Fitting a nanobody to a mussel CARD domain

A protein surface that mixes greasy side chains with positive charges poses a chemical problem: a binder has to cover the first without stranding the second away from water. The site here is such a surface, a mostly helical face of a CARD domain-containing protein from Mytilus galloprovincialis.

Target sequence: MDRRDQKKLIRNLGRLVAETPTDPVVQYLVDKNILTSELAEDILYQNTSRNKIGQLVFTLARRGPKAFGGFVEALRFNDCEELAEALKCN

Starting nanobody: QVQLQESGGGLVQAGGSLRLSCVASGRIYDDDFMVWFRQAPGKERKFVAAIVRTYPFYAESVKGRFTISRDNAKNTVHLQMNSLKPEDTAVYYCHSYSVEDGRDYWGKGTQVTVSS

Modelled complex:
């Protein structure tokens, strides 16, 4: 993931924790081959939204060049259009 | 480059507490992931806890018992470990993922041994 895109994730962590429907977003990312099933299991094993999103962002920051765009698409697919736009613009 | 040095490991009885420290030789930025991993003998290195900006997150096995914190003025990260169990016995590694330079930094580890 590009450094500028990594910073966008980190700056928006509070909003991502509050607003992201983590389970369907993670499933979308598996379906698009951005996350492996093993990485998704590690994320979804967490009990709280904070821990799930923390682990998700830590994992995505270390994925390939399509990870940020895929996450934005996952948010849009799950009716998080305002969050997706905020993430892109910040 | 950043060098990480852990301290605070040792031998403790089950139910006891330890506080690990990690001192960085370079500047720690708010957007850096500061992470603790641990490795038991013959096992893979496993995630324990991380903090980025003000957001801590934890492995399920340590949630409620361990607390990660950072002091950017001192370039230090701490892991407060309470209610220790024999299963917590491992070498604990401080890890930094620096968003600014895109690099991973690892400490040499500190041994934690919890007697049953």
């Amino acid at each position: 993931m590009d450094r500028r895109d990594q910073k966008k994730l980190i700056r928006n962590l509070g909003r991502l924790v509050a607003e992201t429907p983590t389970d369907p977003v993670v499933q979308y990312l598996v379906d698009k081959n951005i996350l492996t099933s093993e990485l998704a299991e590690d994320i979804l094993y967490q009990n709280t939204s904070r821990n799930k999103i923390g682990q998700l962002v830590f994992t995505l920051a270390r994925r390939g060049p399509k990870a940020f765009g895929g996450f934005v698409e996952a948010l849009r697919f799950n009716d998080c259009e305002e969050l997706a736009e905020a993430l892109k613009c910040n | 480059q950043v060098q990480l040095q852990e301290s605070g490991g040792g031998l403790v009885q089950a139910g006891g507490s330890l506080r690990l420290s990690c001192v960085a030789s370079g500047r720690i930025y708010d957007d850096d992931f500061m992470v603790w991993f641990r490795q038991a003998p013959g096992k893979e290195r496993k995630f324990v806890a991380a903090i980025v900006r003000t957001y801590p997150f934890y492995a399920e096995s340590v949630k409620g018992r361990f607390t990660i914190s950072r002091d950017n003025a001192k370039n230090t990260v701490h892991l407060q470990m309470n209610s220790l169990k024999p299963e917590d016995t491992a070498v604990y590694y401080c890890h930094s993922y620096s968003v600014e330079d895109g690099r991973d930094y690892w400490g040499k580890g500190t041994q934690v041994t919890v007697s049953s």

Every structure below is computed, and every reported effect rests on a prediction of the interface, not a measurement. Residues are numbered sequentially along each chain, without an antibody scheme. Each variant is built from and compared with the parent sequence, the best design up to that point.

What consequence do V52A and T54L have for binding? Result: predicted binding becomes weaker. In CDR2, Val52 packs against target Ile10, which the shorter alanine only grazes. Leu54 finds no steady partner. Lost nonpolar contact is a plausible cause, though the two changes are not separated.

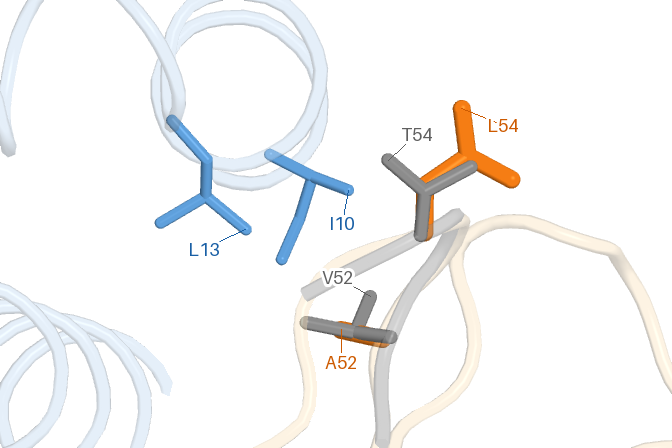
V52A and T54L near target Ile10 and Leu13, with old side chains gray, new ones orange and target residues blue. The close-ups each come from a single predicted structure, whose polar contacts are dashed; the text goes by what most predictions agree on, which may be fewer bonds.

Are V35I and Y97G expected to increase affinity? Result: no, a decrease is expected. In the parent, Val35 of CDR1 touches target Phe58, while Tyr97 of CDR3 hydrogen-bonds to target Gln6 and leans on Arg62. Glycine removes that whole side chain, but the variant has no reliable pose to show which change matters.

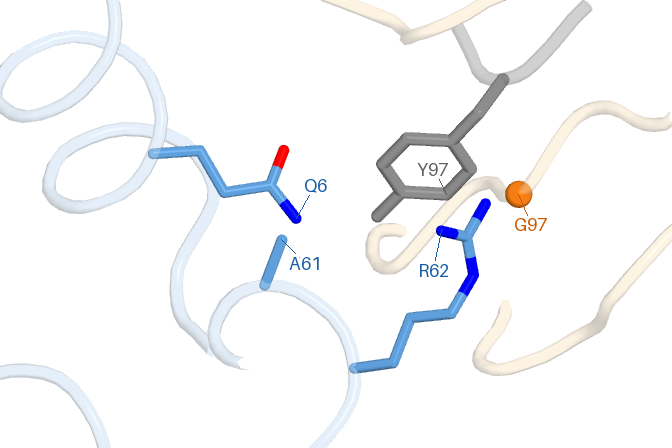
Y97G with target Gln6, Ala61 and Arg62.

Does binding survive R53V intact? Result: no, it is predicted to weaken. Arg53 in CDR2 lies against target Ile10, which valine hardly reaches, and binder Phe57 loses its hold on target Asn51, Gln55 and Phe58. Arginine's long hydrocarbon stem may be serving as packing material.

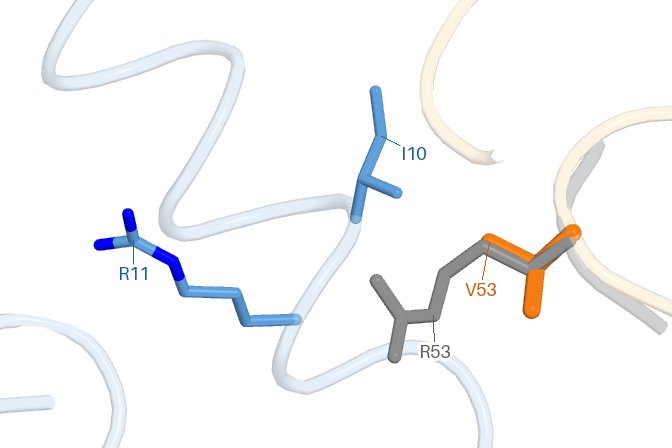
R53V with target Ile10 and Arg11.

Does E100K leave affinity intact? Result: no, predicted affinity drops. Glu100 in CDR3 forms a salt bridge with target Lys7. Lysine gives that up and brings a positive charge toward target Arg3 and Lys7, which probably explains the loss.

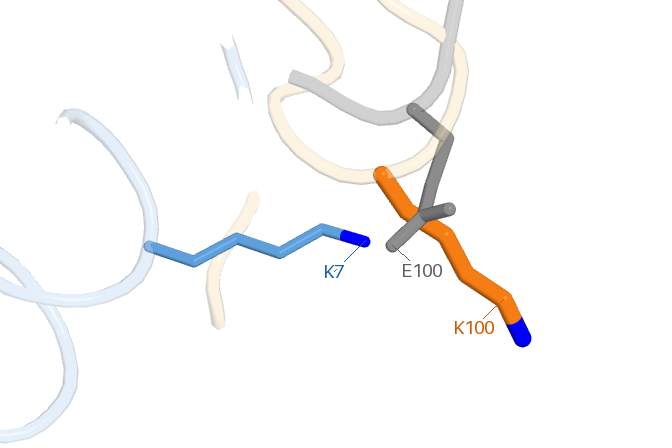
E100K with target Lys7.

What do R53F and P56T do to binding? Result: modelled binding becomes weaker. Phe53 keeps the contact with target Ile10, and Thr56 adds a backbone hydrogen bond to target Arg50. However, binder Phe57 again comes off target Gln55 and Phe58, so these CDR2 changes may disturb their neighbor.

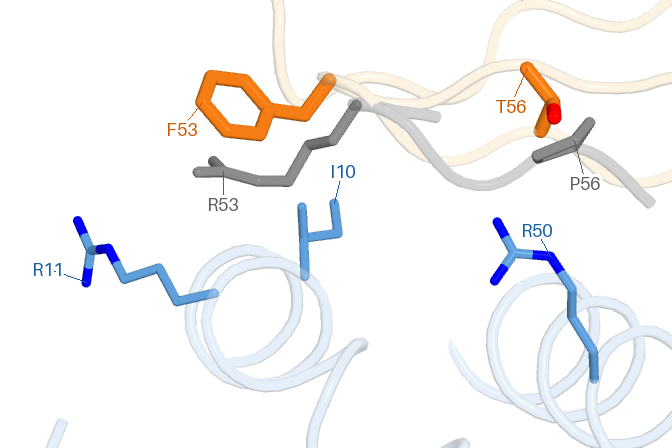
R53F and P56T with target Ile10, Arg11 and Arg50.

Is Y55F expected to increase affinity? Result: yes, a large increase is expected, and this becomes the parent sequence. Tyr55 in CDR2 sits against target Leu13, Gly14 and Arg50, hydrogen-bonding to the Gly14 backbone. Phenylalanine gives up that bond and packs against Leu13, Val17 and Arg50. Binder Pro56 also gains a backbone hydrogen bond to target Arg50, and binder Asp31 a salt bridge to target Arg11. A ring without a hydroxyl seems to settle better on this largely nonpolar patch.

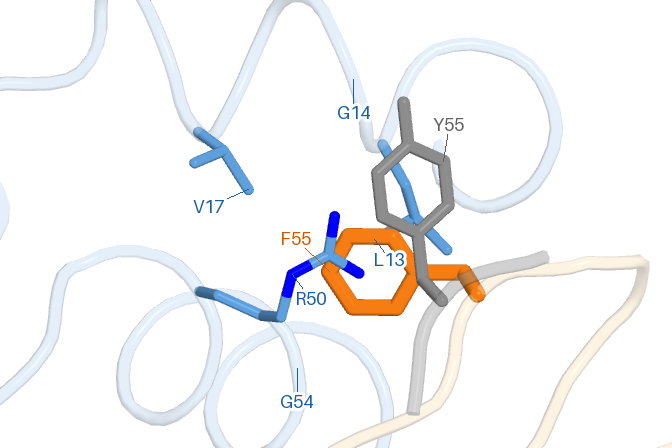
Y55F with target Leu13, Gly14, Val17, Arg50 and Gly54.

Does binding survive F33M and P56L intact? Result: no, it weakens sharply in the prediction. Phe33 in CDR1 spans target Ile10, Val57 and Phe58, and Pro56 bonds to target Arg50 through its backbone. Both replacements are more flexible, but no dependable pose emerges to explain the loss.

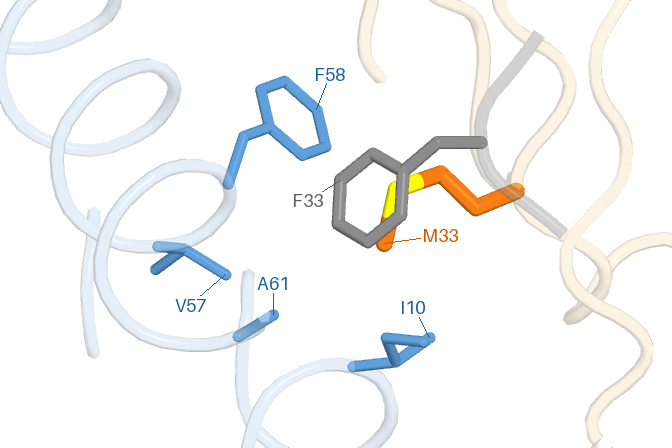
F33M with target Ile10, Val57, Phe58 and Ala61.

Do D101E and G102Q leave affinity as it is? Result: no, predicted affinity increases, and both changes are carried forward. Neither CDR3 position has a steady target contact in the parent. Glu101 still has none, but Gln102 hydrogen-bonds to target Gln6. That pairing of amides is the likelier contributor, although it is not tested alone.

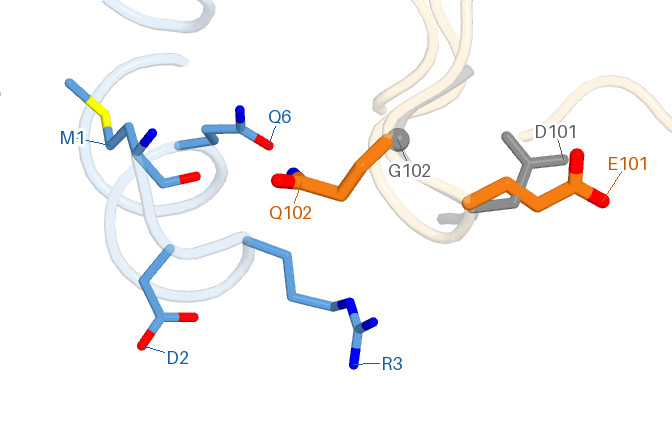
D101E and G102Q with target Met1, Asp2, Arg3 and Gln6.

What consequence do F57N and Q102I have? Result: predicted binding becomes much weaker. The parent's Phe57 covers target Asn51, Gly54, Gln55 and Phe58, a span too broad for asparagine, and isoleucine cannot form Gln102's hydrogen bond to target Gln6. Either could matter, and the variant cannot be placed with confidence.

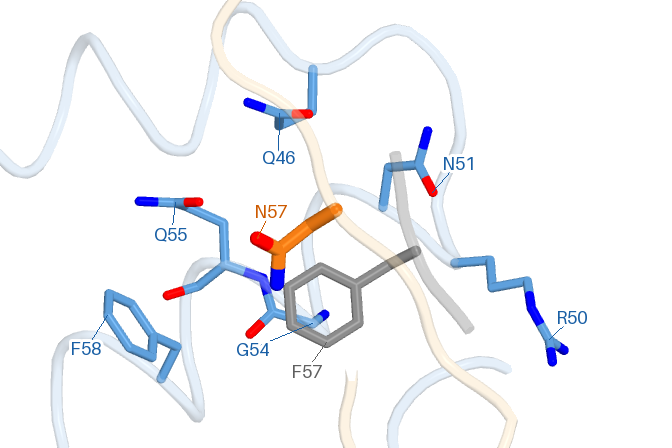
F57N with target Arg50, Asn51, Gly54, Gln55 and Phe58.

Are D31W and Q102H expected to increase affinity? Result: no, a large decrease is expected. Asp31 in CDR1 touches target Ile10, whereas tryptophan lands on target Phe58. His102 rests against target Arg3 without the bond to Gln6, and binder Glu100 loses its backbone bond to Arg3. The new packing apparently fails to repay those losses.

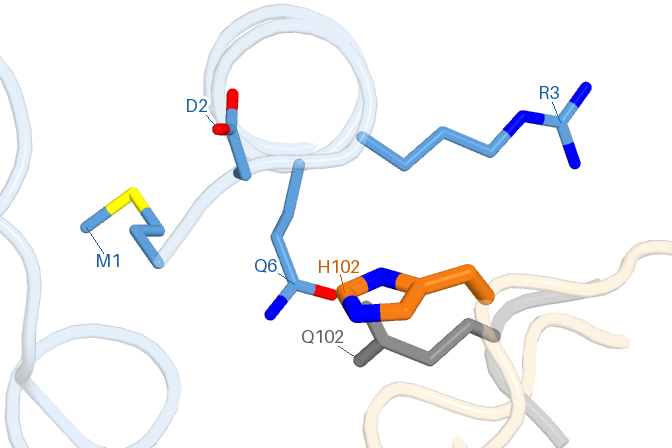
Q102H with target Met1, Asp2, Arg3 and Gln6, the old binder laid onto the new pose.

Does binding survive F33K intact? Result: no, predicted binding weakens greatly. Lysine keeps the contact with target Phe58 but loses Ile10 and Val57, and binder Val35 also leaves Phe58. A thin, charged chain is probably a poor substitute for a ring on this hydrophobic cluster.

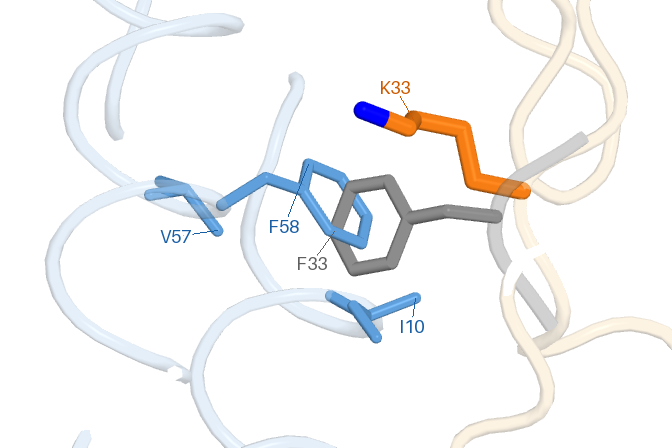
F33K with target Ile10, Val57 and Phe58.

Does F57Y leave affinity intact? Result: no, computed affinity drops. Tyrosine retains the contacts with target Asn51, Gly54 and Gln55 and adds a hydrogen bond to the Gly54 backbone. Yet both it and binder Val35 lose target Phe58, suggesting that the hydroxyl is accommodated at the expense of more valuable packing.

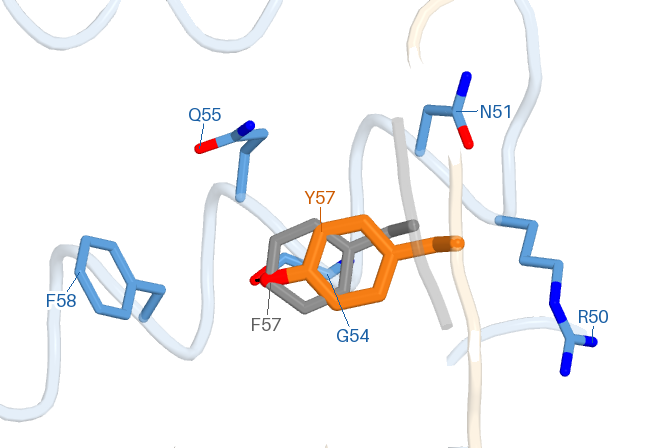
F57Y with target Arg50, Asn51, Gly54, Gln55 and Phe58.

What do F33L and V99L do to binding? Result: predicted binding becomes far weaker. Leu33, like the lysine earlier, reaches target Phe58 but misses Ile10 and Val57. In CDR3, Val99 touches target Arg3, Gln6 and Lys7, while Leu99 keeps only Gln6. Shape appears to matter as well as hydrophobicity, though the loss cannot be assigned to one change.

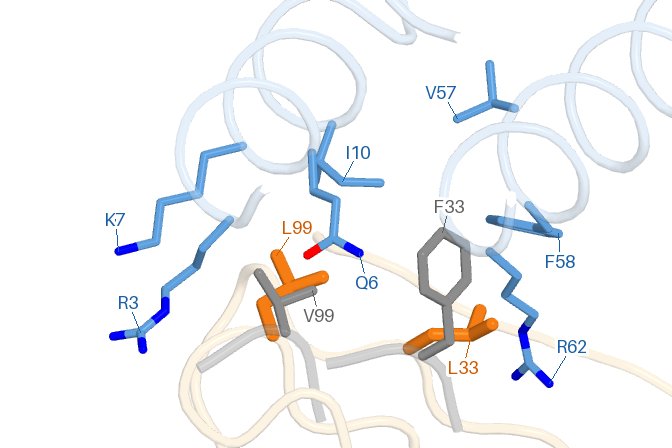
F33L and V99L with target Arg3, Gln6, Lys7, Ile10, Val57, Phe58 and Arg62.

Are D31Q and F55Y expected to increase affinity? Result: no, a steep decrease is expected. Gln31 keeps target Ile10 and adds Lys7, but lacks aspartate's charge. Tyr55 keeps the phenylalanine's partners and adds target Gly14, now without a hydrogen bond. The contacts show no obvious loss, but the outcome fits the earlier preference for Phe55.

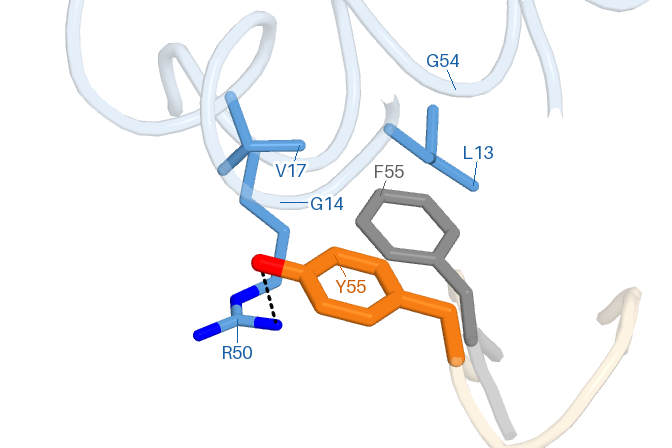
F55Y with target Leu13, Gly14, Val17, Arg50 and Gly54.

Does binding survive H95F and D104A intact? Result: no, it is predicted to weaken greatly. In CDR3, His95 only brushes target Phe58 and Arg62, whereas phenylalanine packs against Phe58. Alanine removes the salt bridge from Asp104 to target Arg62, and binder Phe57 loses target Asn51. The added ring, the lost charge or both could be responsible.

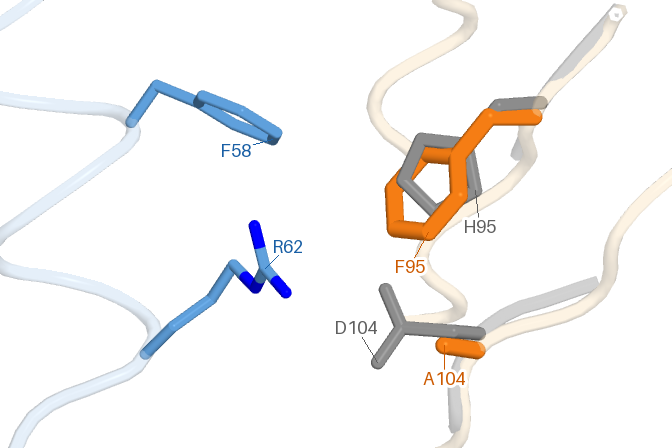
H95F and D104A with target Phe58 and Arg62.

Do F33P and Y58R leave affinity intact? Result: no, predicted affinity falls steeply. Proline removes the aromatic ring that covers target Ile10, Val57 and Phe58. Arginine replaces Tyr58 in CDR2, whose backbone bonds to target Asn51, and adds positive charge near a basic surface. With no trustworthy pose, these remain possible causes only.

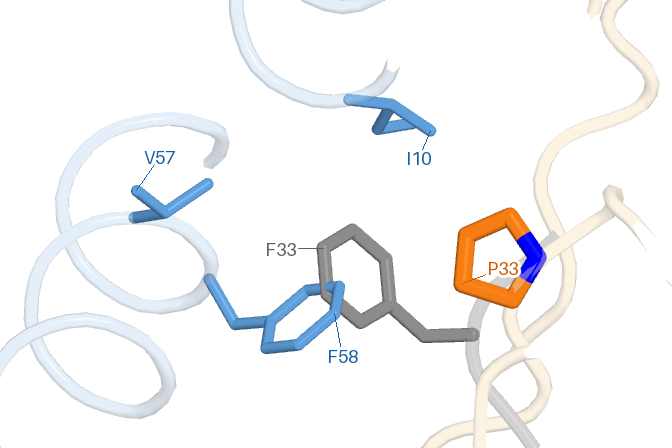
F33P with target Ile10, Val57 and Phe58.

What consequence do Y58L and D104Q have? Result: predicted binding becomes stronger, and both changes are kept. Leu58 preserves the backbone bond to target Asn51, which needs no aromatic ring. Gln104 gives up the salt bridge to target Arg62, so that bridge is dispensable here. Elsewhere, binder Asp31 gains a salt bridge to target Lys7, Val99 reaches target Ile10, and Tyr97 trades its hydrogen bond to target Gln6 for packing on Phe58. This resettling may explain the gain, but neither change can be credited alone.

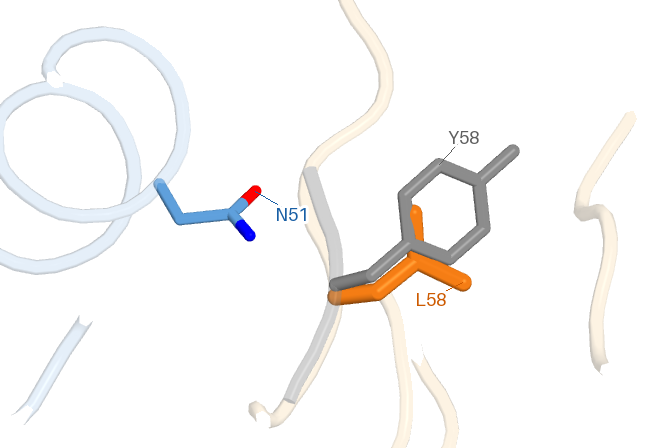
Y58L with target Asn51.

That variant is the best overall, combining Y55F, Y58L, D101E, G102Q and D104Q. It has a confidently modelled interface and is predicted to bind far better than the starting nanobody.

Final sequence: QVQLQESGGGLVQAGGSLRLSCVASGRIYDDDFMVWFRQAPGKERKFVAAIVRTFPFLAESVKGRFTISRDNAKNTVHLQMNSLKPEDTAVYYCHSYSVEEQRQYWGKGTQVTVSS

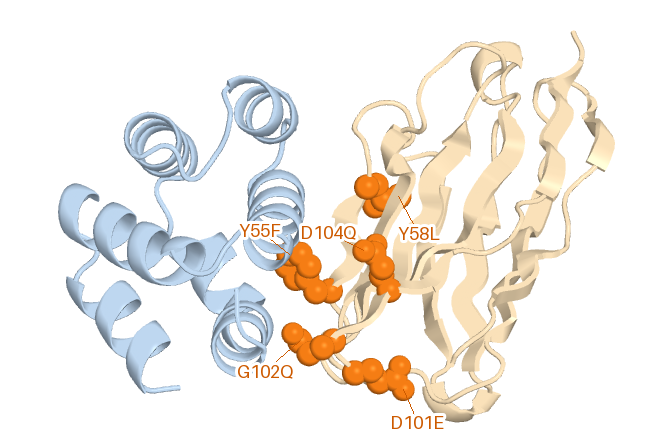
The final complex, with the target pale blue, the binder pale orange and side chains that differ from the start as orange spheres.

For this target, the predictions favor a core of three binder phenylalanines: Phe33 over target Ile10, Val57 and Phe58, Phe55 against Leu13 and Val17, and Phe57 across Asn51, Gly54, Gln55 and Phe58. Binder Val35, Val52, Tyr97, Val99 and the long Arg53 fill in around them. At the polar edge, the predictions favor acidic side chains near target Lys7, most clearly binder Glu100, and probably an amide at binder position 102 for target Gln6. Binder positions 56 and 58 contribute backbone hydrogen bonds, and position 104 need not be charged.

The predictions argue against hydroxyls on binder rings 55 and 57, a non-aromatic residue at 33, shorter side chains at 53 and perhaps 52, and a positive charge at 100. An extra hydrogen bond does not appear to be worth disturbing the nonpolar packing.